# Designing a nanobody interface against a GumP-like protein

The target is a GumP-like protein, and the binder is a nanobody. Residues are numbered sequentially along each chain as shown.

Target sequence: MCPVCAPLFGQRGWKAEIVCHCLLVETDRGLVLIDTGFGLQDYLHMQQRLGSLIKRLGKIEPNLEFSAIQQIQKLGFHPKDIQHIFVTHLDFDHAGGISDFPHATVHVLATEYNAAQLPNFKGKLRYRTNQYKQHRYWNFVEYQQGEKWFNLEKVKGFPLFQDEILMVPLLGHSAGHCGIAIKQQNQWLLFCGDAYYSHLELNPANKLRSLSLLEKTFAEDNEKRLINLKKLQHLAQHEPTIEIICAHDPHELRRYQT

Starting design, the first reference: QVQLVESGGGLVQAGDSLRLSCAASGLTFSDYFMGWFRQAPGREREFVASISWAGDPTYGTDSVKGRFAISRDNAKNTMYLQMNSLKPEDTAVYYCAAGYTAARLEGSAYWGQGTQVTVSS

The predicted pose of the binder on its target:
Amino acid sequence: MCPVCAPLFGQRGWKAEIVCHCLLVETDRGLVLIDTGFGLQDYLHMQQRLGSLIKRLGKIEPNLEFSAIQQIQKLGFHPKDIQHIFVTHLDFDHAGGISDFPHATVHVLATEYNAAQLPNFKGKLRYRTNQYKQHRYWNFVEYQQGEKWFNLEKVKGFPLFQDEILMVPLLGHSAGHCGIAIKQQNQWLLFCGDAYYSHLELNPANKLRSLSLLEKTFAEDNEKRLINLKKLQHLAQHEPTIEIICAHDPHELRRYQT
Amino acid sequence: QVQLVESGGGLVQAGDSLRLSCAASGLTFSDYFMGWFRQAPGREREFVASISWAGDPTYGTDSVKGRFAISRDNAKNTMYLQMNSLKPEDTAVYYCAAGYTAARLEGSAYWGQGTQVTVSS
């Protein structure tokens, strides 16, 4: 999981830049970070934070330069300017950098936070609450009152951002997994986290059987995961105003480098 | 590397027909939406037509929809634009594009070099 930092040209005066497993978004209300990847403390104290099994099996090379905070500083921004973090979910490869921004408000679906605090067997494999147990500023988002957005249900807007940032429930990979939609004039960027892993999955004719088995094995609720994948496939085919990306497919990012 | 190569452009008279072709290489053709865009001098590039993975066409304007037909041949890795009843207003450089979703065709597509179509009155 090497970080790929590529500048994205902004829209409506917004600027998005991609860091490994996360997005940095410039808004009229300051800088917003979407997902956090591994943090400094994960790289410095990997066995203590993540456990020896994850260190060995994940083949994670410690490199502080891959952290979101170091990438943000390298871009010339001050980490204190990140006042808001939106997370797709709390898996250890997405929540590690929360501890690098102790001042930021972290927005997460309440269902995800609750699952991380009282994990089942799969939850014990995915969550490392030491990554954020000292973090003080949370917004635990309740989505049952959310609105329909295209073919997606229970979507939550944020009036502070003039509803140009949305949390989009995409349950299945984890108990409270969501996507983050960012409005760009009359277009959207939908960051889907782990709702899918390859751009090829967006075409329903592609049957990536070994990848699908891996996704099923990690999923908290594979039936919900597949329902949401079908909705994303529909958007990919029929909605030219919604650009869809996931956390782990470098092919989706390479176009911004050329 | 991905290459898209347009052919079939040229100089024709109003009322004539042309068939443009776009040969694709360096990609798995059936995984891509394919599209035609055009740009006249001094004007912004405009969407002409696209065709989905499954062969479903979309057209930019009613004028184009009634005169132009997009198709694809996945066995030949080639997309076509049949242009009938050509008008001087159709004069432009025509570009082939490929994107793996509908949004990627309009935003972050692979592009050909273009082929000139000139329609005299």

Every structure and every change in binding described here is computed by a model that judges predicted interfaces; none is a laboratory measurement.

## Step 1: positions 30, 99 and 108

Benchmarked against the reference, the variant with S to G at position 30, G to A at position 99 and S to K at position 108 is predicted to rank far lower for binding. In the reference, S30 in CDR1 lies at the edge of target N203, G99 in CDR3 has no steady partner, and S108 in CDR3 rests against target R255. The variant has no dependable predicted placement. Lysine may repel R255, since both are positively charged. The reference stays.

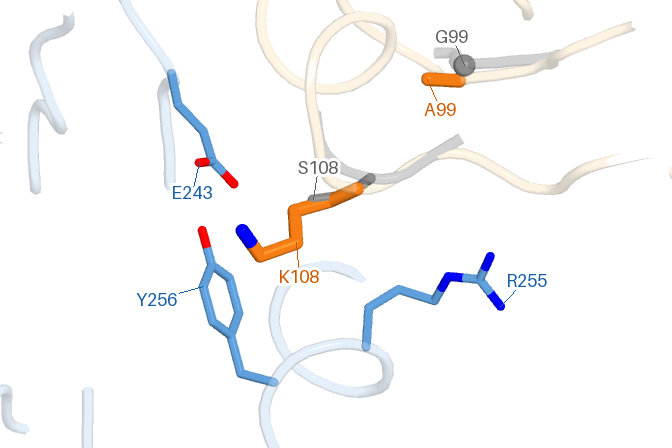
S to K at position 108 and G to A at position 99, with the old side chains gray, the new ones orange and target residues E243, R255 and Y256 blue. In every panel, a dashed line is a polar contact in that particular model; the discussion ignores those that don't recur across predictions.

## Step 2: positions 100, 101 and 102

The variant with Y to F at position 100, T to V at position 101 and A to P at position 102 is probably a much worse binder. All three residues are in CDR3. Y100 touches target H199, H251 and E252; T101 lies against target A236; A102 pairs backbone to backbone with A236 and touches target P240. None of this survives as a reliable predicted interface. Proline is rigid and lacks a backbone N–H, so it may disturb the pairing at A236. The reference is kept.

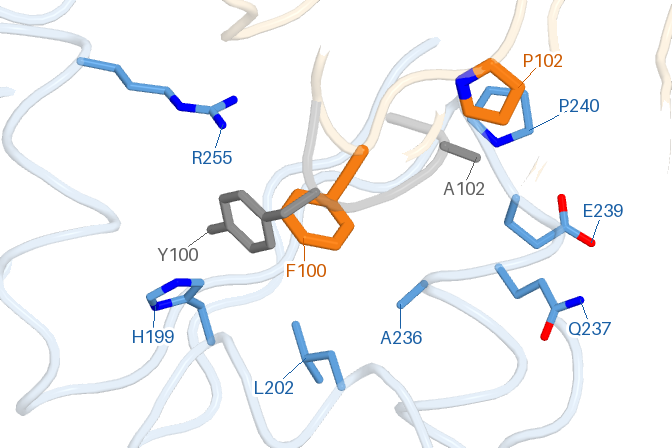
Y to F at position 100 and A to P at position 102, laid onto the earlier pose beside target residues H199, A236, P240 and R255.

## Step 3: positions 31, 101 and 103

Once D to I at position 31, T to G at position 101 and A to I at position 103 are introduced, the predicted interaction between binder and target weakens greatly. D31 in CDR1 touches target L200 and hydrogen-bonds to target N206. In CDR3, T101 meets target A236, while A103 fits against target P240 and E243. The model cannot place the variant with confidence. Isoleucine's side chain cannot form a hydrogen bond, which may explain part of the loss at position 31. The mutations are not carried forward.

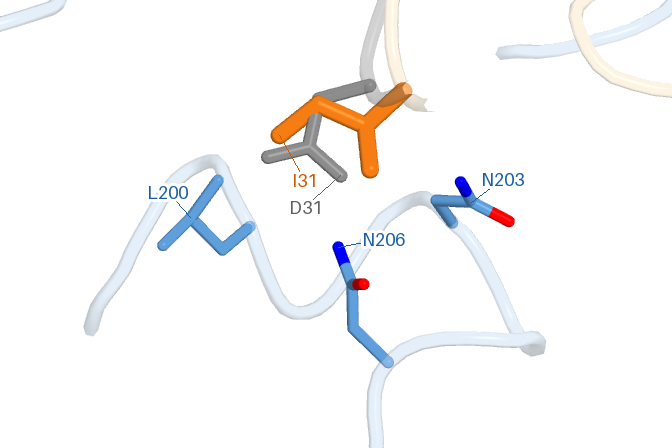
D to I at position 31, laid onto the earlier pose beside target residues L200, N203 and N206.

## Step 4: positions 31, 33 and 56

Together, D to Y at position 31, F to I at position 33 and D to L at position 56 are a large predicted loss for binding. D31 supplies the contacts to target L200 and N206, F33 in CDR1 lies on target Q237, and D56 in CDR2 only grazes Q237. The predicted arrangement becomes unreliable. Tyrosine is much larger than aspartate and uncharged, so it may not fit D31's place. The reference does not change.

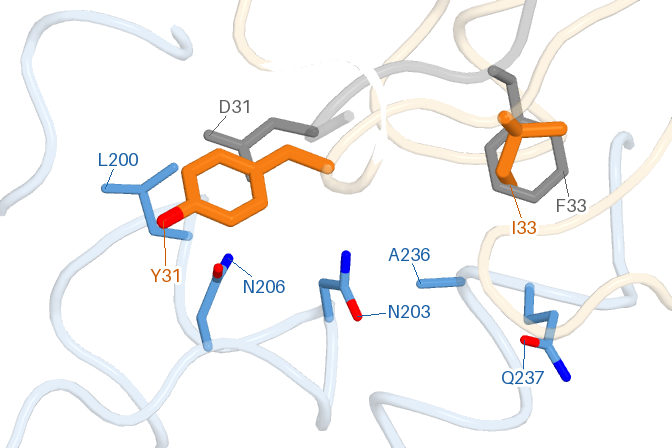
D to Y at position 31 and F to I at position 33, near target residues L200, N206, A236 and Q237.

## Step 5: positions 32, 99 and 110

Against the reference, the variant with Y to G at position 32, G to A at position 99 and Y to F at position 110 is predicted to rank far lower for binding. Y32 in CDR1 and Y110 in CDR3 each make only slight contact with target H251, and G99 has no steady partner. The variant yields no trustworthy pose, yet such sparse contacts do not explain so large a fall. The reference stands.

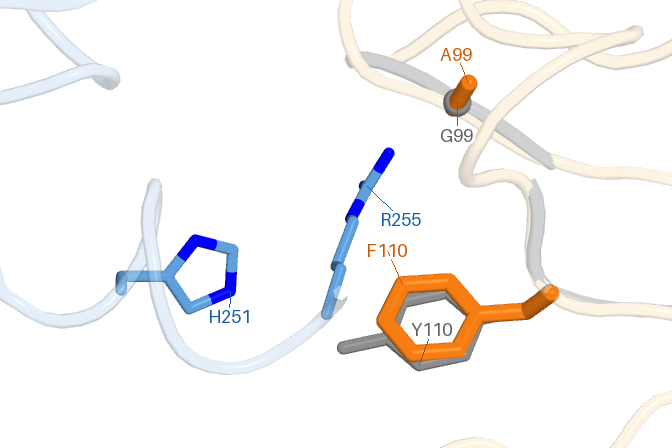
Y to F at position 110 and G to A at position 99, laid onto the earlier pose beside target residues H251 and R255.

## Step 6: positions 31, 32 and 104

The variant with D to G at position 31, Y to F at position 32 and R to Y at position 104 is probably a much worse binder. R104 in CDR3 forms a salt bridge with target E243, and its side chain hydrogen-bonds to the backbone of target E252. D31 holds target L200 and N206, while Y32 contributes little. No dependable interface is predicted afterward. Tyrosine lacks arginine's positive charge and cannot replace the salt bridge, a likely part of the loss. The variant is set aside.

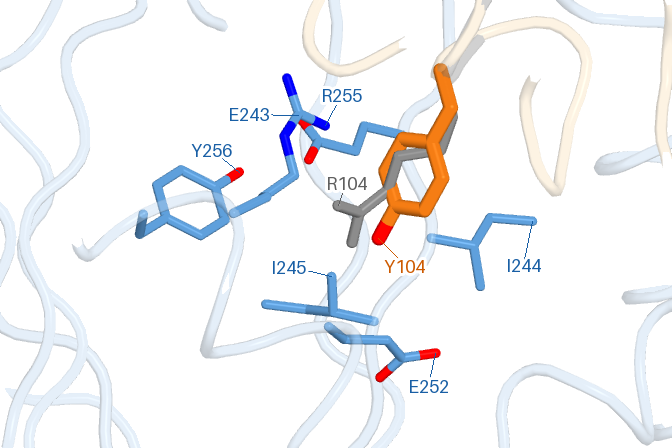
R to Y at position 104, near target residues E243, E252, R255 and Y256.

## Step 7: positions 52, 106 and 110

With S to H at position 52, E to I at position 106 and Y to F at position 110 in place, the predicted interaction weakens greatly. S52 in CDR2 skims target Q237, E106 in CDR3 skims target P240, and Y110 skims target H251. The variant loses its well-defined predicted position, but these marginal contacts give no clear reason. The next step starts from the same reference.

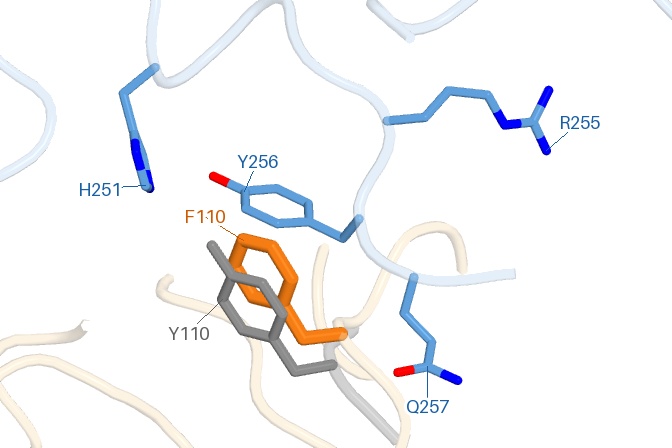
Y to F at position 110, near target residues H251, R255, Y256 and Q257.

## Step 8: positions 33, 99 and 108

F to H at position 33, G to M at position 99 and S to T at position 108 are jointly a large predicted loss for binding. F33 lies on target Q237 and S108 on target R255; G99 has no steady target contact. The model finds no convincing placement for the variant. Methionine puts a long side chain where glycine has none, which may disturb CDR3. The reference is retained.

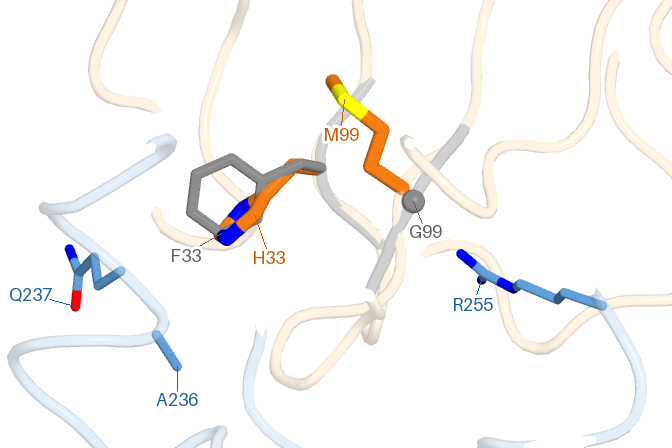
F to H at position 33 and G to M at position 99, laid onto the earlier pose beside target residues A236, Q237 and R255.

## Step 9: positions 53, 100 and 110

Relative to the reference, the variant with W to N at position 53, Y to E at position 100 and Y to W at position 110 is predicted to rank far lower for binding. W53 in CDR2 spans target L202, N203, P204, A236 and Q237. Y100 reaches target H199, H251 and E252, and Y110 lightly meets H251. This interface is no longer predicted reliably. Asparagine is too small to cover W53's broad surface, a plausible contributor. The reference remains in use.

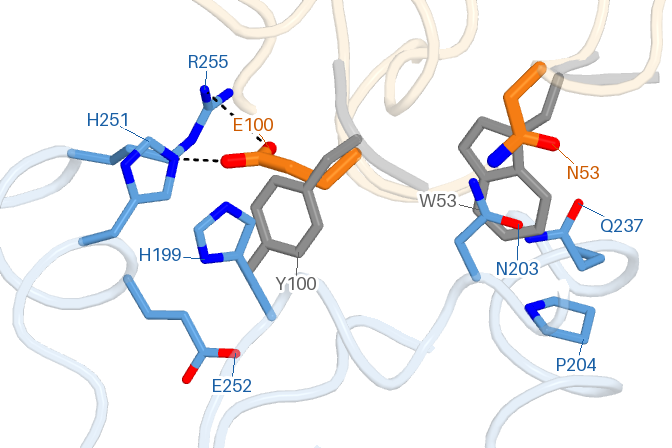
Y to E at position 100 and W to N at position 53, near target residues H199, N203, P204, Q237 and H251.

## Step 10: positions 99, 101 and 103

The variant with G to D at position 99, T to Y at position 101 and A to I at position 103 is probably a much worse binder. T101 sits against target A236 and A103 against target P240 and E243, while G99 lacks a steady partner. The predicted contacts do not hold together. The larger side chains at positions 101 and 103 may crowd this close-fitting part of CDR3. None of the three is kept.

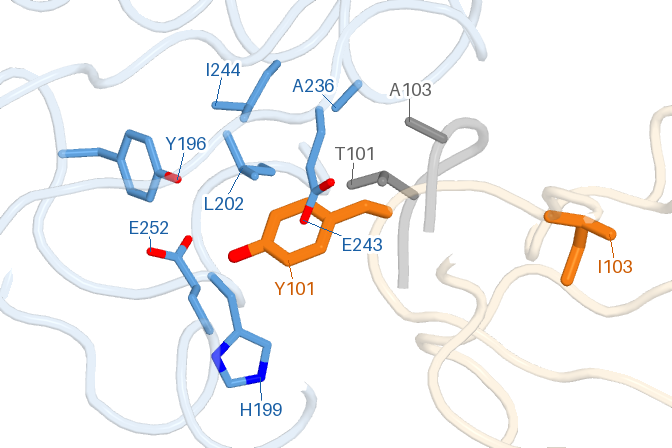
T to Y at position 101 and A to I at position 103, laid onto the earlier pose beside target residues H199, A236, E243 and E252.

## Step 11: positions 31, 102 and 106

After D to E at position 31, A to G at position 102 and E to Q at position 106, the predicted interaction weakens greatly. D31 contacts target L200 and N206, A102 pairs with the backbone of target A236 and touches target P240, and E106 only brushes P240. The variant has no settled pose. Glutamate keeps aspartate's charge but is longer, so length may matter at position 31. The reference carries on.

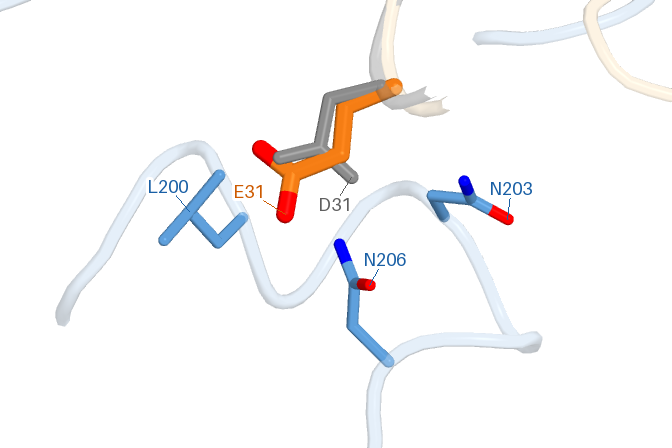
D to E at position 31, laid onto the earlier pose beside target residues L200, N203 and N206.

## Step 12: positions 33, 102 and 104

F to H at position 33, A to Y at position 102 and R to H at position 104 add up to a large predicted loss for binding. They alter F33's contact with target Q237, A102's place by target A236 and P240, and R104's links to target E243 and E252. No reliable pose emerges. Histidine is shorter than arginine and often uncharged, so it probably serves the salt bridge poorly. The reference is unchanged.

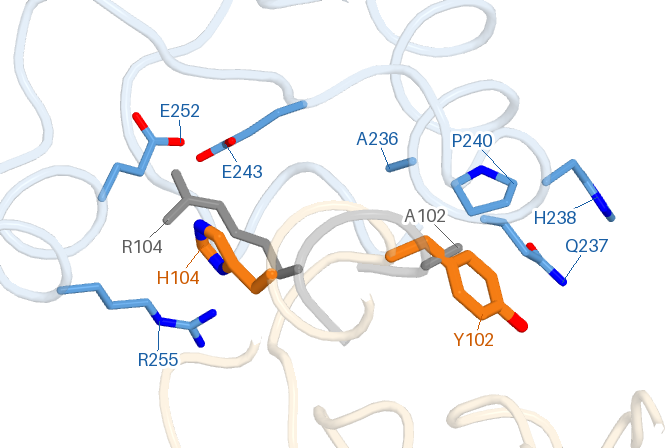
A to Y at position 102 and R to H at position 104, laid onto the earlier pose beside target residues A236, P240, E243 and E252.

## Step 13: positions 56, 102 and 110

Compared with the reference, the variant with D to E at position 56, A to G at position 102 and Y to K at position 110 is predicted to rank far lower for binding. D56 and Y110 have only faint contact with target Q237 and H251. A102 matters more, through target A236 and P240. The predicted interface loses definition. Glycine makes the backbone more flexible, which may weaken the pairing at A236. The reference holds.

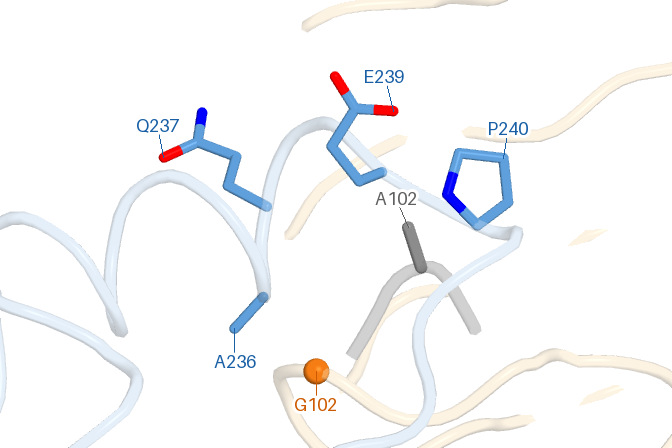
A to G at position 102, laid onto the earlier pose beside target residues A236, Q237, E239 and P240.

## Step 14: positions 100, 102 and 106

The variant with Y to E at position 100, A to V at position 102 and E to H at position 106 is probably a much better binder. E100 touches target H199, hydrogen-bonds to target H251 and forms a salt bridge with target R255. V102 keeps the backbone pairing with target A236 and spreads over Q237, H238, E239 and P240. H106 now rests firmly on P240. Elsewhere, Y110 gains a hydrogen bond to R255, while R104 loses its bond to the E252 backbone. The broader contact may help, but no single mutation can be credited. This variant becomes the reference.

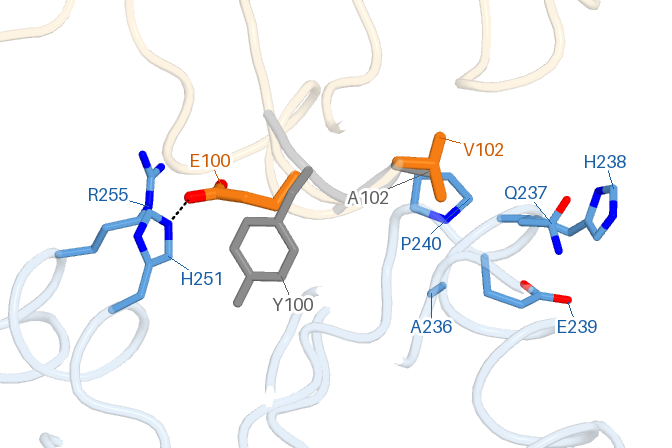
A to V at position 102 and Y to E at position 100, near target residues A236, H238, P240, H251 and R255.

## Step 15: positions 33, 100 and 102

When F to Q at position 33, E to Y at position 100 and V to A at position 102 are made, the predicted interaction strengthens. The Q33 side chain hydrogen-bonds to the backbone of target A236 and still covers target Q237, which also gains hydrogen bonds from S52 and D56. Y100 returns to target H199 and H251, giving up the salt bridge with R255; A102 keeps its backbone pairing but covers less surface. Glutamine's polar side chain can form a bond that phenylalanine's cannot, a possible source of the gain, though the mutations are not separated. This variant is the new reference.

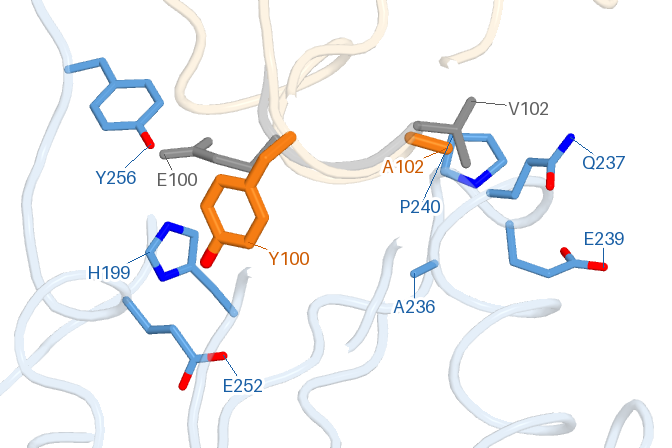
V to A at position 102 and E to Y at position 100, near target residues H199, A236, P240 and Y256.

## Step 16: positions 101, 104 and 106

T to G at position 101, R to F at position 104 and H to L at position 106 are together a large predicted loss for binding. In the reference, T101 meets target A236, H106 meets target P240, and R104 joins target E243 by a salt bridge and the backbones of E252 and R254 by hydrogen bonds. The variant cannot be placed confidently. Phenylalanine offers neither charge nor hydrogen bonds from its side chain, a likely contributor. The reference stays.

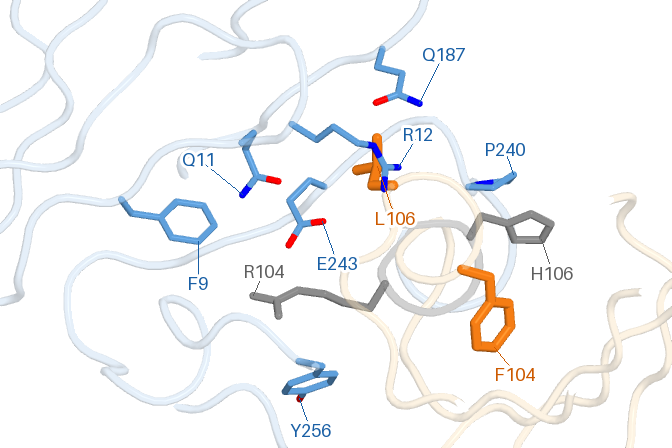
R to F at position 104 and H to L at position 106, laid onto the earlier pose beside target residues P240, E243 and Y256.

## Step 17: positions 104, 106 and 108

Measured against the reference, the variant with R to H at position 104, H to D at position 106 and S to V at position 108 is predicted to rank far lower for binding. R104 anchors to target E243, E252 and R254, H106 covers target P240, and the S108 side chain hydrogen-bonds to the backbone of target Y256. No dependable pose remains. Valine has no hydroxyl to replace serine's bond, which may add to the loss. The variant is not adopted.

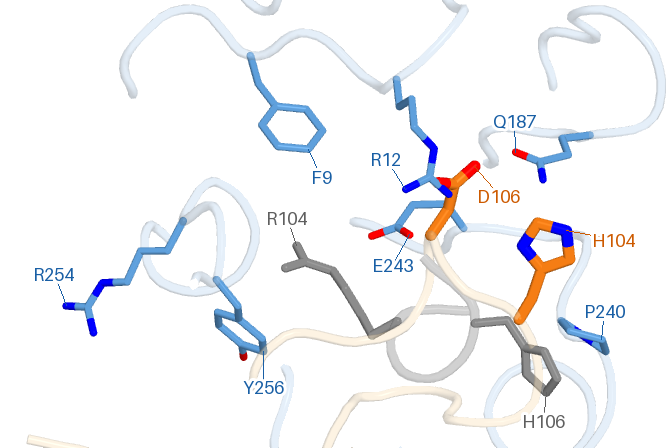
R to H at position 104 and H to D at position 106, laid onto the earlier pose beside target residues P240, E243, R254 and Y256.

## The final design

The best design is the one from step 15, predicted to bind far better than the start. It differs from the start only by F to Q at position 33 and E to H at position 106.

Final design: QVQLVESGGGLVQAGDSLRLSCAASGLTFSDYQMGWFRQAPGREREFVASISWAGDPTYGTDSVKGRFAISRDNAKNTMYLQMNSLKPEDTAVYYCAAGYTAARLHGSAYWGQGTQVTVSS

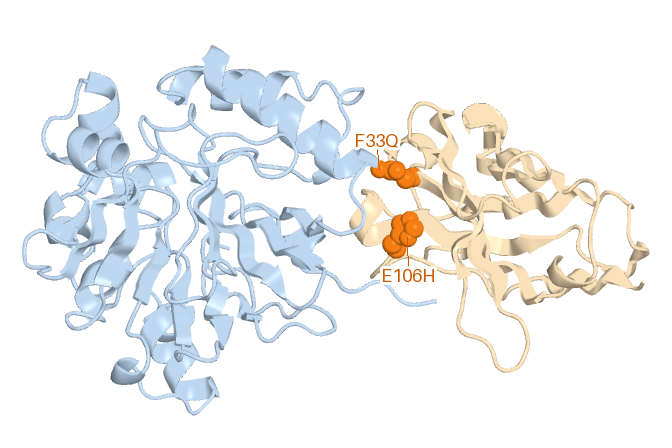
The whole final complex, with the target pale blue, the binder pale orange and the side chains that differ from the start shown as orange spheres.

## What this target wants from a binder

The predictions favor a polar CDR1 and CDR2 around one large aromatic residue. W53 covers target L202 through P204 and reaches A236 and Q237. D31 serves L200 and N206; its replacements by I, Y, G and E all appear in failed groups. Q33, S52 and D56 supply hydrogen bonds around A236 and Q237.

In CDR3, the predictions favor arginine at position 104, where its charge meets E243; Y, H and F all occur in losing variants. Small residues suit positions 101 to 103, though valine is tolerated at 102 in one improved design. Tyrosine at 100 suits H199 and H251, but glutamate also appears in an improved design, so that preference is mild. Histidine at 106 covers P240, and serine at 108 can bond to the Y256 backbone.

The changes to avoid are loss of the charge at 104, loss of the broad ring at 53, proline or glycine at 102, and added side chains at G99. Because mutations were always tested in threes, these remain cautious preferences rather than proven single effects.